# Varying a minibinder against an archaeal thioredoxin

The binder covers a largely hydrophobic surface of thioredoxin from Archaeoglobi. This patch comprises the active-site loop with its exposed tryptophan, the methionine-rich start of the next helix, and two nearby loops whose backbones offer hydrogen bonds.

Target sequence: MDELELIRQKKIREMMQKMSGEEKAKNVLNSPVKLTSSNFNEIIKNNENVVVDFWAEWCMPCRMIAPVVEELAKEYAGKVVFGKLNTDENPAIASRYGISAIPTLIFFKKGKPVDQIVGAMPKSELKRWVERNI

Starting minibinder, 63 residues: NPIIEAFIKQFPNMTLLRIEKLAERLYRVYYIRTDKSGRELDLDLILRIDEDGTMYFTEFLRQ

Co-folded model of the target and the binder:
């Protein structure tokens, strides 16, 4: 088994991806932003399309969809900002949007909620939902 | 349901306790999860399966 070759290939891939990300990172978010009371309004208002993933550490469906949200954040970099809002740490924001079940994703356009989708589901379904709202 | 059981077994630190059918294609799944401190948590989630077999998983917020 070529463990050293696998490690080398992983390092090369990571280095190439890091070089690309560094050149783009000045102006483009390509991973989910941690949202809190201190930045929530700023992020929502200053970006045309924002998807917020409401989640909690104890929530297994939330953990199932987390990698899907990571993938979509990269795929829609420059078009849609993805944020994650921990409902245990930010109960007032969760209450403001009537979150009673998680994961819940809300699509914001120009600071206003326009649609939501509830539950962990396959990437294809979540991607269709995002596309419908862009 | 053996398909639901197989799906749940893919997740480490998660032990299936039982599955309760609530309605057609709607289930409550009871499970144990070990947290970071090694504490076991008794939890449940709602599984909905639509007509083409797509699974949707949700948990209610704790108040």
């Amino acid at each position: 088994m070529d463990e050293l070759e696998l490690i080398r290939q992983k390092k090369i891939r990571e280095m190439m991806q890091k070089m690309s990300g560094e050149e783009k990172a000045k102006n483009v978010l390509n991973s989910p932003v941690k949202l809190t009371s201190s930045n929530f309004n700023e992020i929502i208002k200053n970006n045309e399309n924002v998807v917020v993933d409401f989640w909690a550490e104890w929530c297994m469906p939330c953990r199932m969809i987390a990698p899907v949200v990571e993938e979509l954040a990269k795929e829609y970099a420059g078009k849609v900002v993805f944020g994650k809002l921990n409902t245990d740490e930010n109960p007032a924001i969760a209450s403001r949007y009537g979150i009673s079940a998680i994961p819940t994703l809300i699509f914001f356009k120009k600071g206003k909620p326009v649609d939501q989708i509830v539950g962990a589901m396959p990437k294809s379904e979540l991607k269709r939902w995002v596309e419908r709202n862009i | 349901n053996p398909i639901i059981e197989a799906f749940i077994k893919q997740f480490p630190n998660m032990t299936l306790l039982r599955i309760e059918k609530l309605a057609e294609r709607l289930y409550r799944v009871y499970y144990i999860r070990t947290d970071k401190s090694g504490r076991e948590l008794d939890l449940d989630l709602i599984l909905r399966i639509d007509e083409d077999g797509t699974m949707y998983f949700t948990e209610f917020l704790r108040q």

Every structure and outcome here is a prediction, with no measured affinity behind it. In each round a script makes two substitutions in the current lead, the best design so far, and they are kept only if the variant ranks better. Substitutions always belong to the binder, and target residues are labelled as such.

## The last strand, its loop and their neighbors

Q: What happens with Glu59Leu and Phe60Arg? Binder Glu59 lies against target Trp58 and Pro61 and makes a backbone hydrogen bond with target Ile102, while binder Phe60 rests on target Ala101.

A: The variant ranks far worse than the start, and no reliable bound arrangement emerges. Removing a negative charge and adding a positive one may unsettle this loop, but the two effects cannot be separated.

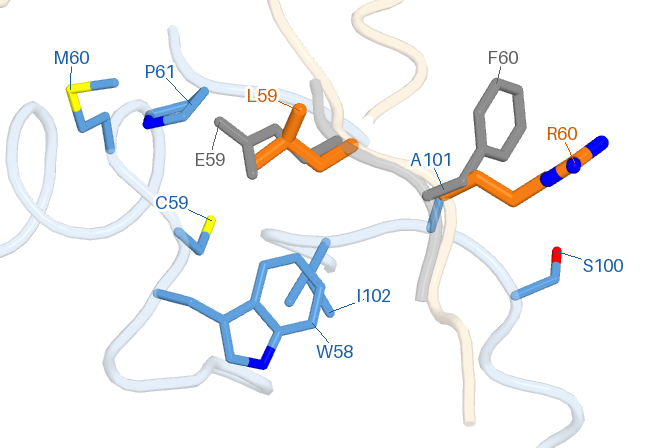
Glu59Leu and Phe60Arg, with old side chains in gray, new ones in orange, and target residues including Trp58, Pro61, Ala101 and Ile102 in blue. Each close-up shows one of several predicted models, with close polar atoms joined by dashes; some don't hold up in repeat predictions, and the text doesn't count them.

Q: How do Tyr31Asp and Glu59Tyr fare? Binder Tyr31, on the second strand, touches target Met60, and binder Glu59 meets target Trp58, Pro61 and Ile102.

A: They are strongly disfavored by the calculation, which cannot place the binder with confidence. Aspartate is probably a poor partner for a greasy methionine, and tyrosine may crowd the loop.

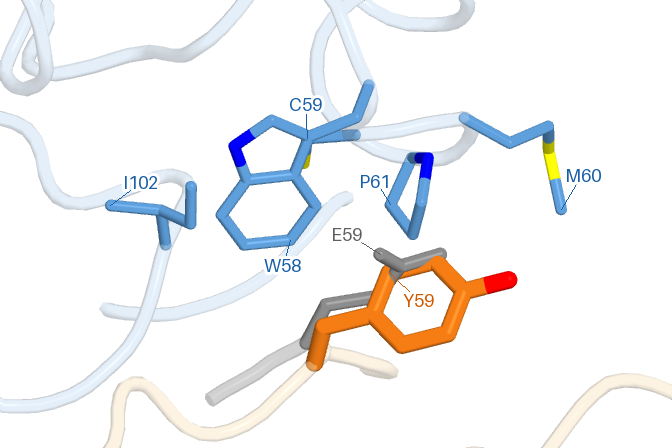
Glu59Tyr beside target Trp58, Pro61 and Ile102.

Q: What about Leu43Pro and Phe57His? Binder Leu43, on the third strand, only grazes target Trp58. Binder Phe57, on the fourth and last strand, covers target Pro61 and Met64 and pairs its backbone with target Ala120.

A: The modelled interaction gets much weaker, with no dependable complex. Proline lacks the amide hydrogen used in strand pairing and histidine is more polar than phenylalanine, so both fold and interface could suffer.

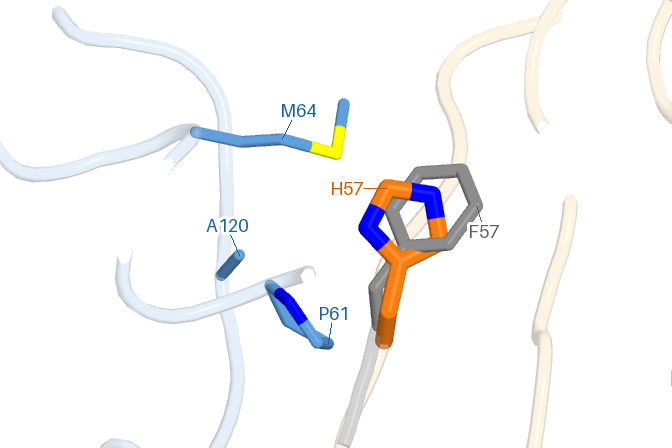
Phe57His with target Pro61, Met64 and Ala120.

Q: What follows from Tyr56Arg and Leu61Glu? Binder Tyr56 touches target Met121 and hydrogen-bonds to target Glu125. Binder Leu61 nestles among target Trp58, Thr87, Ile99, Ser100 and Ile102, with a backbone bond to Ser100.

A: This pair ranks far worse, and the binder's position becomes uncertain. Burying a carboxylate in a mostly nonpolar pocket is a likely cost, though losing the tyrosine may contribute.

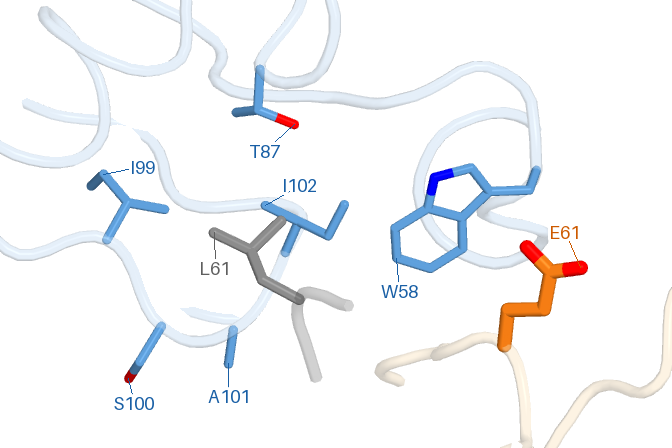
Leu61Glu, laid onto the earlier design's pose, among target Trp58, Thr87, Ile99 and Ile102.

Q: And Tyr56Val with Phe57Gln? These adjacent binder rings contact target Met121 and Glu125 on one side and target Pro61 and Met64 on the other.

A: The calculation heavily disfavors the change and finds no convincing docking, so the start remains the current lead. Losing both rings probably strips the strand of much of its hydrophobic contact.

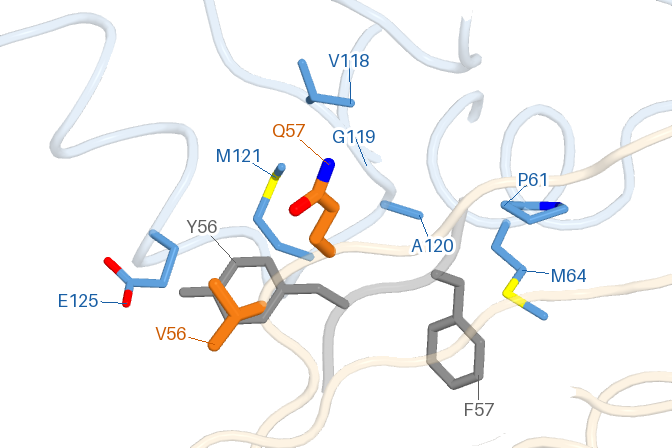
Tyr56Val and Phe57Gln, laid onto the earlier design's pose, near target Pro61, Met64, Met121 and Glu125.

## The face of the target's helix

Q: What do Phe7Arg and Asn13Asp do? Phe7, in the binder's helix, leans on target Met64, while Asn13, in the following loop, has no lasting target contact.

A: The variant ranks better and becomes the current lead. Binder Asp13 forms a salt bridge with target Arg63, Arg7 holds no steady contact, and binder Leu61 loses its packing against target Trp58. The new charge pair plausibly outweighs these losses, although neither substitution is tested alone.

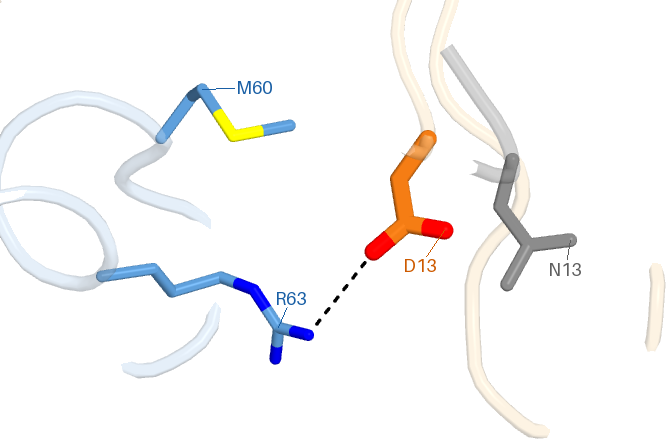
Asn13Asp near target Met60 and Arg63.

Q: How does the current lead respond to Phe57Gln and Phe60Val? Binder Phe57 sits on target Pro61 and Met64, whereas binder Phe60 now just skims target Trp58, Ser100 and Ala101.

A: The modelled interaction becomes far weaker, leaving no trustworthy placement. Both variants carrying Gln57 fare alike, suggesting that a polar amide is ill suited to this nonpolar patch.

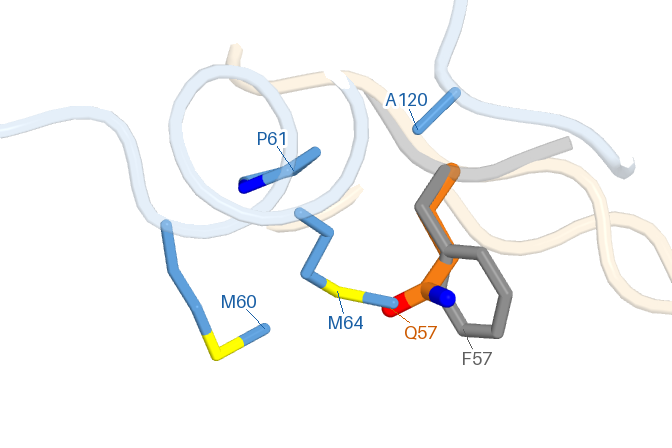
Phe57Gln with target Met60, Pro61, Met64 and Ala120.

Q: What comes of Ile8Phe and Leu45Phe? Ile8, in the binder's helix, makes no consistent contact, and Leu45, on its third strand, touches target Pro61.

A: The pair is strongly favored by the calculation and is carried forward. Both rings reach target Met60, and Phe45 keeps the contact with target Pro61. Binder Arg7 now meets target Met64, and binder Phe11 gains target Met60 and Arg63, while binder Arg33 leaves target Met60 and binder Leu61 leaves target Thr87. The larger rings probably fill space around the methionine, whose flexible, sulfur-bearing side chain suits aromatic neighbors.

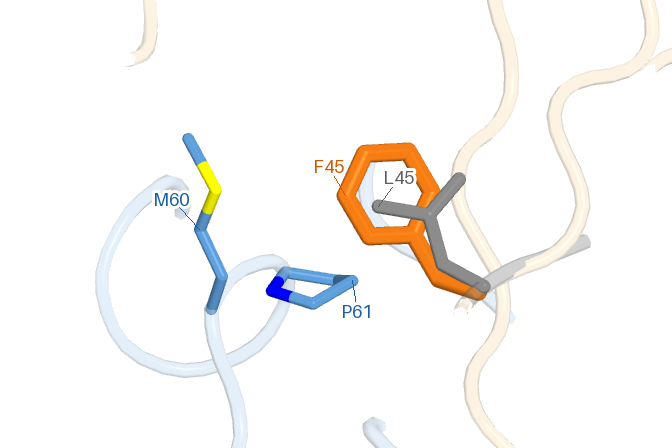
Leu45Phe beside target Met60 and Pro61.

Q: Where do Phe45Ile and Met55Val rank? Binder Phe45 spans target Met60 and Pro61, and binder Met55 lightly brushes target Ala120, Met121 and Pro122.

A: They rank far worse, without a well-defined complex. Since Met55 is peripheral, loss of the ring is the likelier cause, as a shorter, branched isoleucine may not fill the same space.

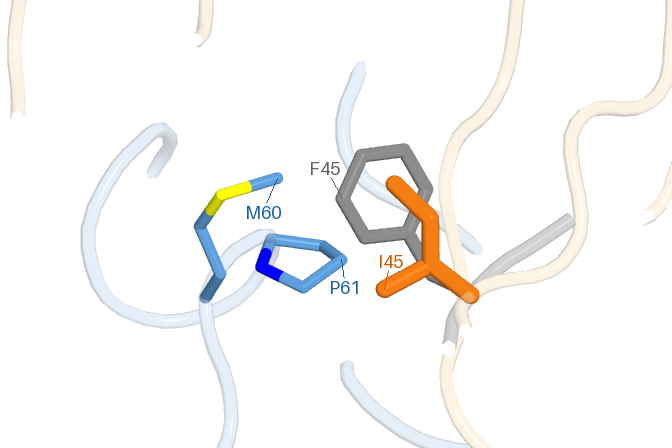
Phe45Ile beside target Met60 and Pro61.

## Around the target's tryptophan

Q: What is the effect of Arg33Tyr and Phe60Lys? Binder Arg33, on the second strand, forms a salt bridge with target Glu57 and touches target Trp58, but lies near the similarly charged target Arg63. Binder Phe60 contacts target Ala101.

A: The modelled interaction gets stronger, and both substitutions join the current lead. Tyr33 lies against target Glu57 and Trp58, while Lys60 makes only glancing contact. Binder Met14 gains target Trp58 and binder Leu61 regains target Thr87, though binder Asp13 now sits near the negative target Glu57. Aromatic packing and relief of repulsion from target Arg63 may repay the lost salt bridge, but Lys60 could also contribute.

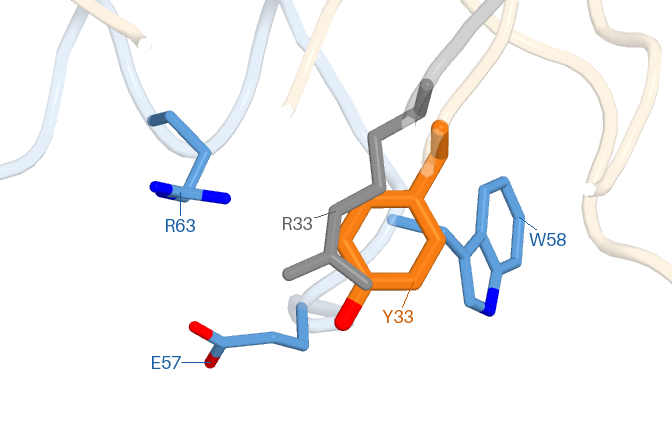
Arg33Tyr with target Glu57, Trp58 and Arg63.

Q: How about Leu43Trp with Phe45Ile? Binder Leu43 now rests on target Trp58, and binder Phe45 on target Met60 and Pro61.

A: The calculation disfavors this variant by a wide margin. Trp43 still meets target Trp58, but Ile45 keeps only target Pro61. Binder Leu41 and Arg62 lose target Trp58 and binder Leu61 loses target Thr87, although binder Tyr56 gains target Pro122. Isoleucine seems too small to reach target Met60, and the bulky Trp43 may displace its neighbors.

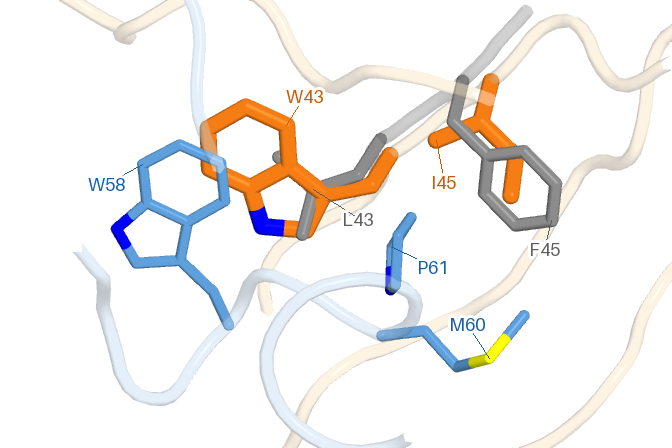
Leu43Trp and Phe45Ile near target Trp58, Met60 and Pro61.

Q: What results from Arg7Lys and Tyr31Leu? Binder Arg7 touches target Met64. Binder Tyr31 presses on target Met60 and now hydrogen-bonds to the backbone of target Trp58 and Met60.

A: The design ranks far worse. The binder shifts, with Lys7 touching target Met60 and Met64, Leu31 hardly reaching target Trp58, and binder Phe45 trading target Met60 and Pro61 for Trp58. Binder Asp52 also approaches the like-charged target Glu125. Leucine cannot replace the tyrosine's hydrogen bonds, which probably help to hold the binder in register.

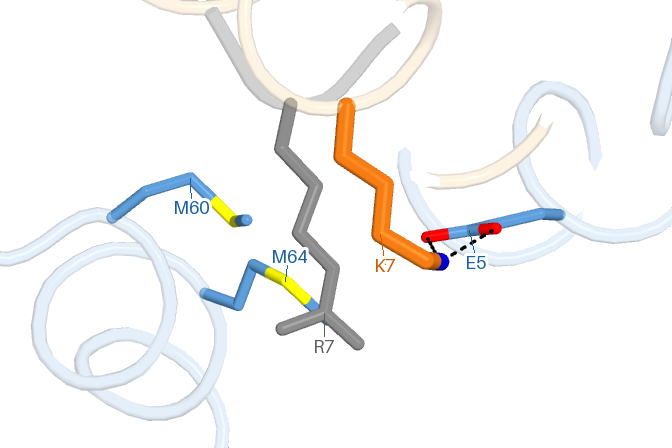
Arg7Lys, with the old binder laid onto the new pose, near target Glu5, Met60 and Met64.

## Hydrophobic contacts across the site

Q: What happens with Phe8Val and Phe57Leu? Binder Phe8 touches target Met60, and binder Phe57 covers target Pro61, Met64 and Ala120.

A: The ranking is essentially unchanged, and the current lead stays. Val8 still reaches target Met60. Leu57 retains target Pro61 and Met64 and the backbone bond to target Ala120. Nonpolar character appears to matter more than a ring at these two positions.

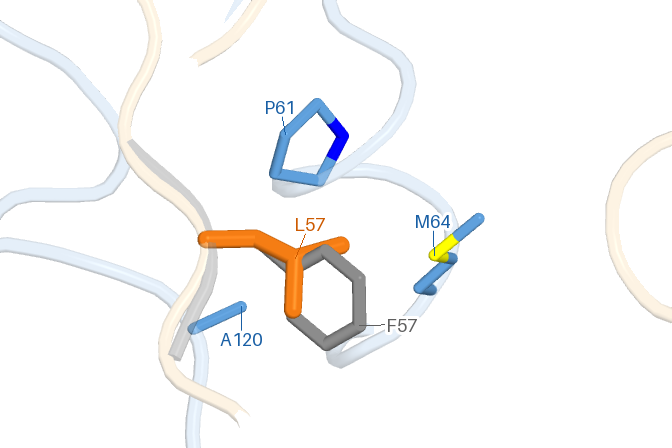
Phe57Leu with target Pro61, Met64 and Ala120.

Q: How do Thr54Trp and Leu61Ile compare with the current lead? Binder Thr54 touches target Pro122, and binder Leu61 occupies the pocket of target Trp58, Thr87, Ile99, Ser100 and Ile102.

A: The modelled interaction gets weaker. Trp54 adds contact with target Glu125, while Ile61 keeps its backbone bond but loses target Trp58 and Thr87. Branching closer to the backbone may fit the pocket less well, though a cost from the tryptophan cannot be excluded.

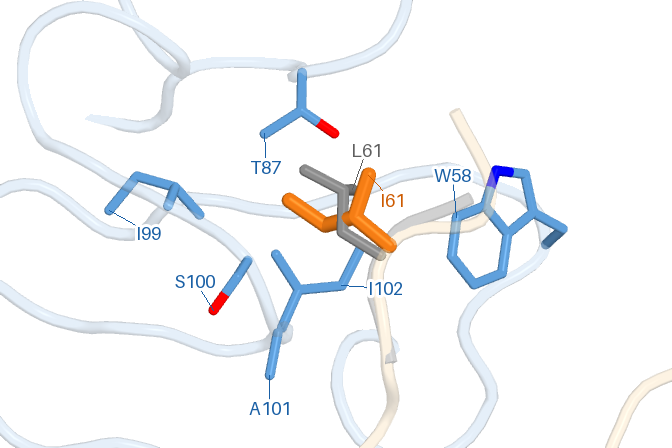
Leu61Ile among target Trp58, Thr87, Ile99, Ser100 and Ile102.

Q: What about Met14Phe and Arg62Gly? Binder Met14, on the first strand, contacts target Trp58, Met60 and Arg63, and binder Arg62 lies along target Trp58.

A: They are disfavored by the calculation. Phe14 keeps the same partners, whereas Gly62 scarcely meets the tryptophan. Glycine removes a side chain and may loosen the binder's tail, although the rigid Phe14 could also fit less comfortably.

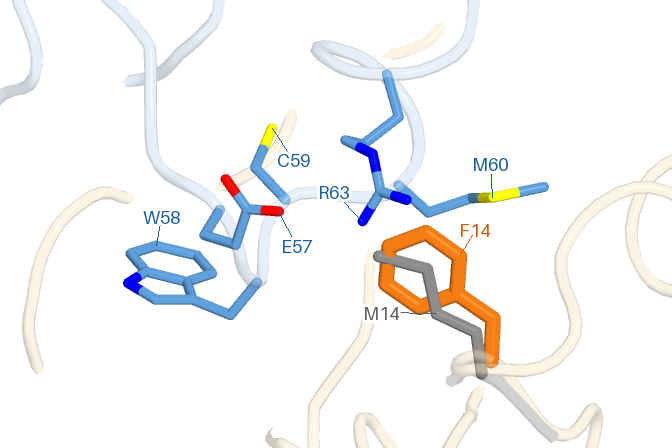
Met14Phe near target Trp58, Met60 and Arg63.

Q: What do Tyr31Leu and Tyr33Leu bring? Binder Tyr31 bonds to the backbone of target Trp58 and Met60, and binder Tyr33 lies on target Glu57 and Trp58.

A: The variant ranks far worse and has no credible bound position. Both rounds with Leu31 bring large setbacks, suggesting that hydrophobicity cannot stand in for that tyrosine's reach and hydroxyl, though losing Tyr33 may add to the effect.

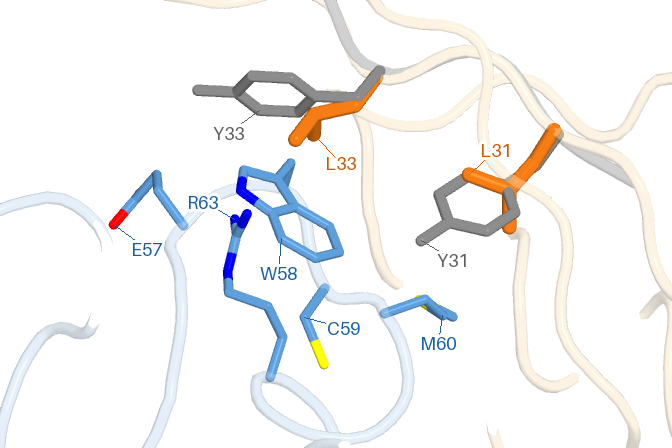
Tyr31Leu and Tyr33Leu, laid onto the earlier design's pose, near target Glu57, Trp58 and Met60.

## The binder's helix and the adjoining loop

Q: How do Phe11Trp and Met55Val fare? Binder Phe11 sits against target Met60, Arg63 and Met64, while binder Met55 is at the fringe of target Ala120, Met121 and Pro122.

A: The pair ranks worse. Both new residues keep their predecessors' contacts, so the contacts do not explain the decline.

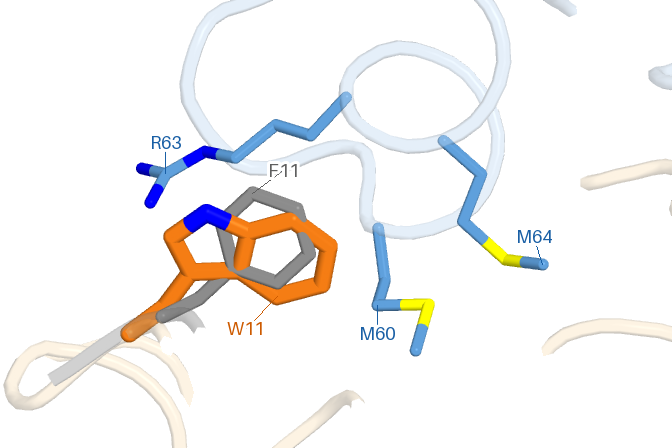
Phe11Trp with target Met60, Arg63 and Met64.

Q: And Phe8Ile with Phe11Val? Both binder rings touch target Met60, and Phe11 also reaches target Arg63 and Met64.

A: Here the modelled interaction weakens. Neither new side chain stays in contact with the target. Because valine is tolerated at position 8 in an earlier round, shortening residue 11 is the more likely cause.

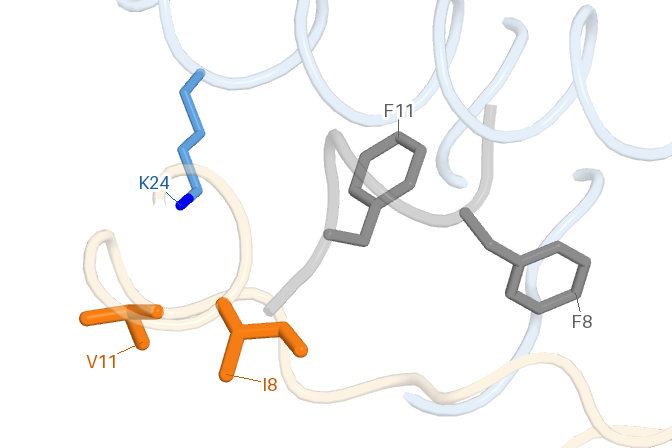
Phe8Ile and Phe11Val, with the old binder laid onto the new pose and target Lys24 drawn.

Q: What follows from Arg7Tyr and Phe11Tyr? Binder Arg7 rests on target Met64, and binder Phe11 on target Met60, Arg63 and Met64.

A: The calculation rates the variant about level with the current lead, which is retained. Tyr7 keeps target Met64. Tyr11 keeps target Met60 and Arg63, and exchanges the Met64 contact for a hydrogen bond to the backbone of target Arg63. The gain and loss may roughly cancel.

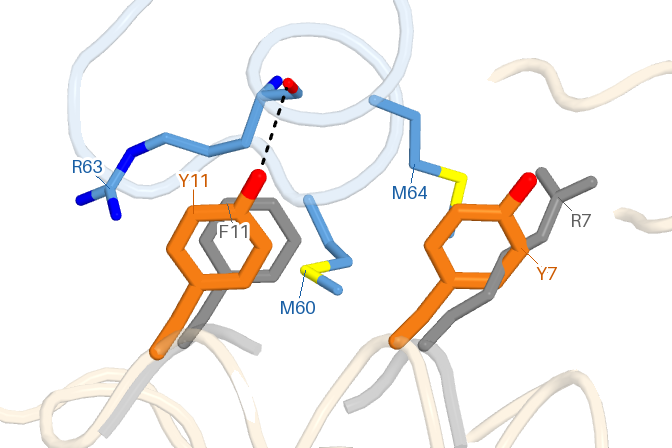
Arg7Tyr and Phe11Tyr near target Met60, Arg63 and Met64.

## The whole interface

The best design carries Phe7Arg, Ile8Phe, Asn13Asp, Arg33Tyr, Leu45Phe and Phe60Lys. It ranks far better than the start, and its interface is predicted with confidence.

Final sequence: NPIIEARFKQFPDMTLLRIEKLAERLYRVYYIYTDKSGRELDLDFILRIDEDGTMYFTEKLRQ

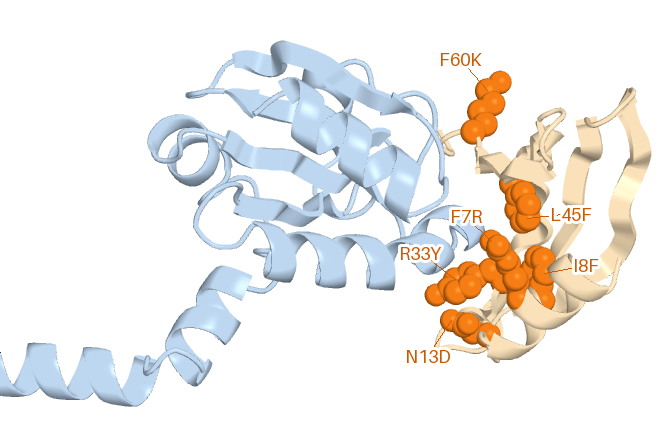
The final complex, with the target in pale blue, the binder in pale orange and side chains that differ from the start as orange spheres.

The predictions favor a binder that surrounds target Trp58, Met60, Pro61 and Met64 with nonpolar side chains, while binder residues 57, 59 and 61 make backbone hydrogen bonds to target Ala120, Ile102 and Ser100. Since substitutions come in pairs, preferences at single positions are inferences.

At the center, the favored binder residues are phenylalanine at 45, a hydrogen-bonding tyrosine at 31, phenylalanine or leucine at 57, and a pocket-filling leucine at 61. Around them, the calculation favors phenylalanine or tyrosine at 11, a nonpolar residue at 8, tyrosine over arginine at 33, and aspartate at 13 opposite target Arg63. Binder Tyr56, Glu59 and Arg62 appear worth keeping, whereas positions 7 and 60 accept both aromatic and positively charged residues.

The predictions argue against polar or charged side chains at binder positions 57 and 61, leucine or aspartate at 31, isoleucine at 45, and proline in the third strand. Nor do they reward bulk alone: every variant that introduces a tryptophan ranks worse, while the largest gain comes with two phenylalanines that close around target Met60.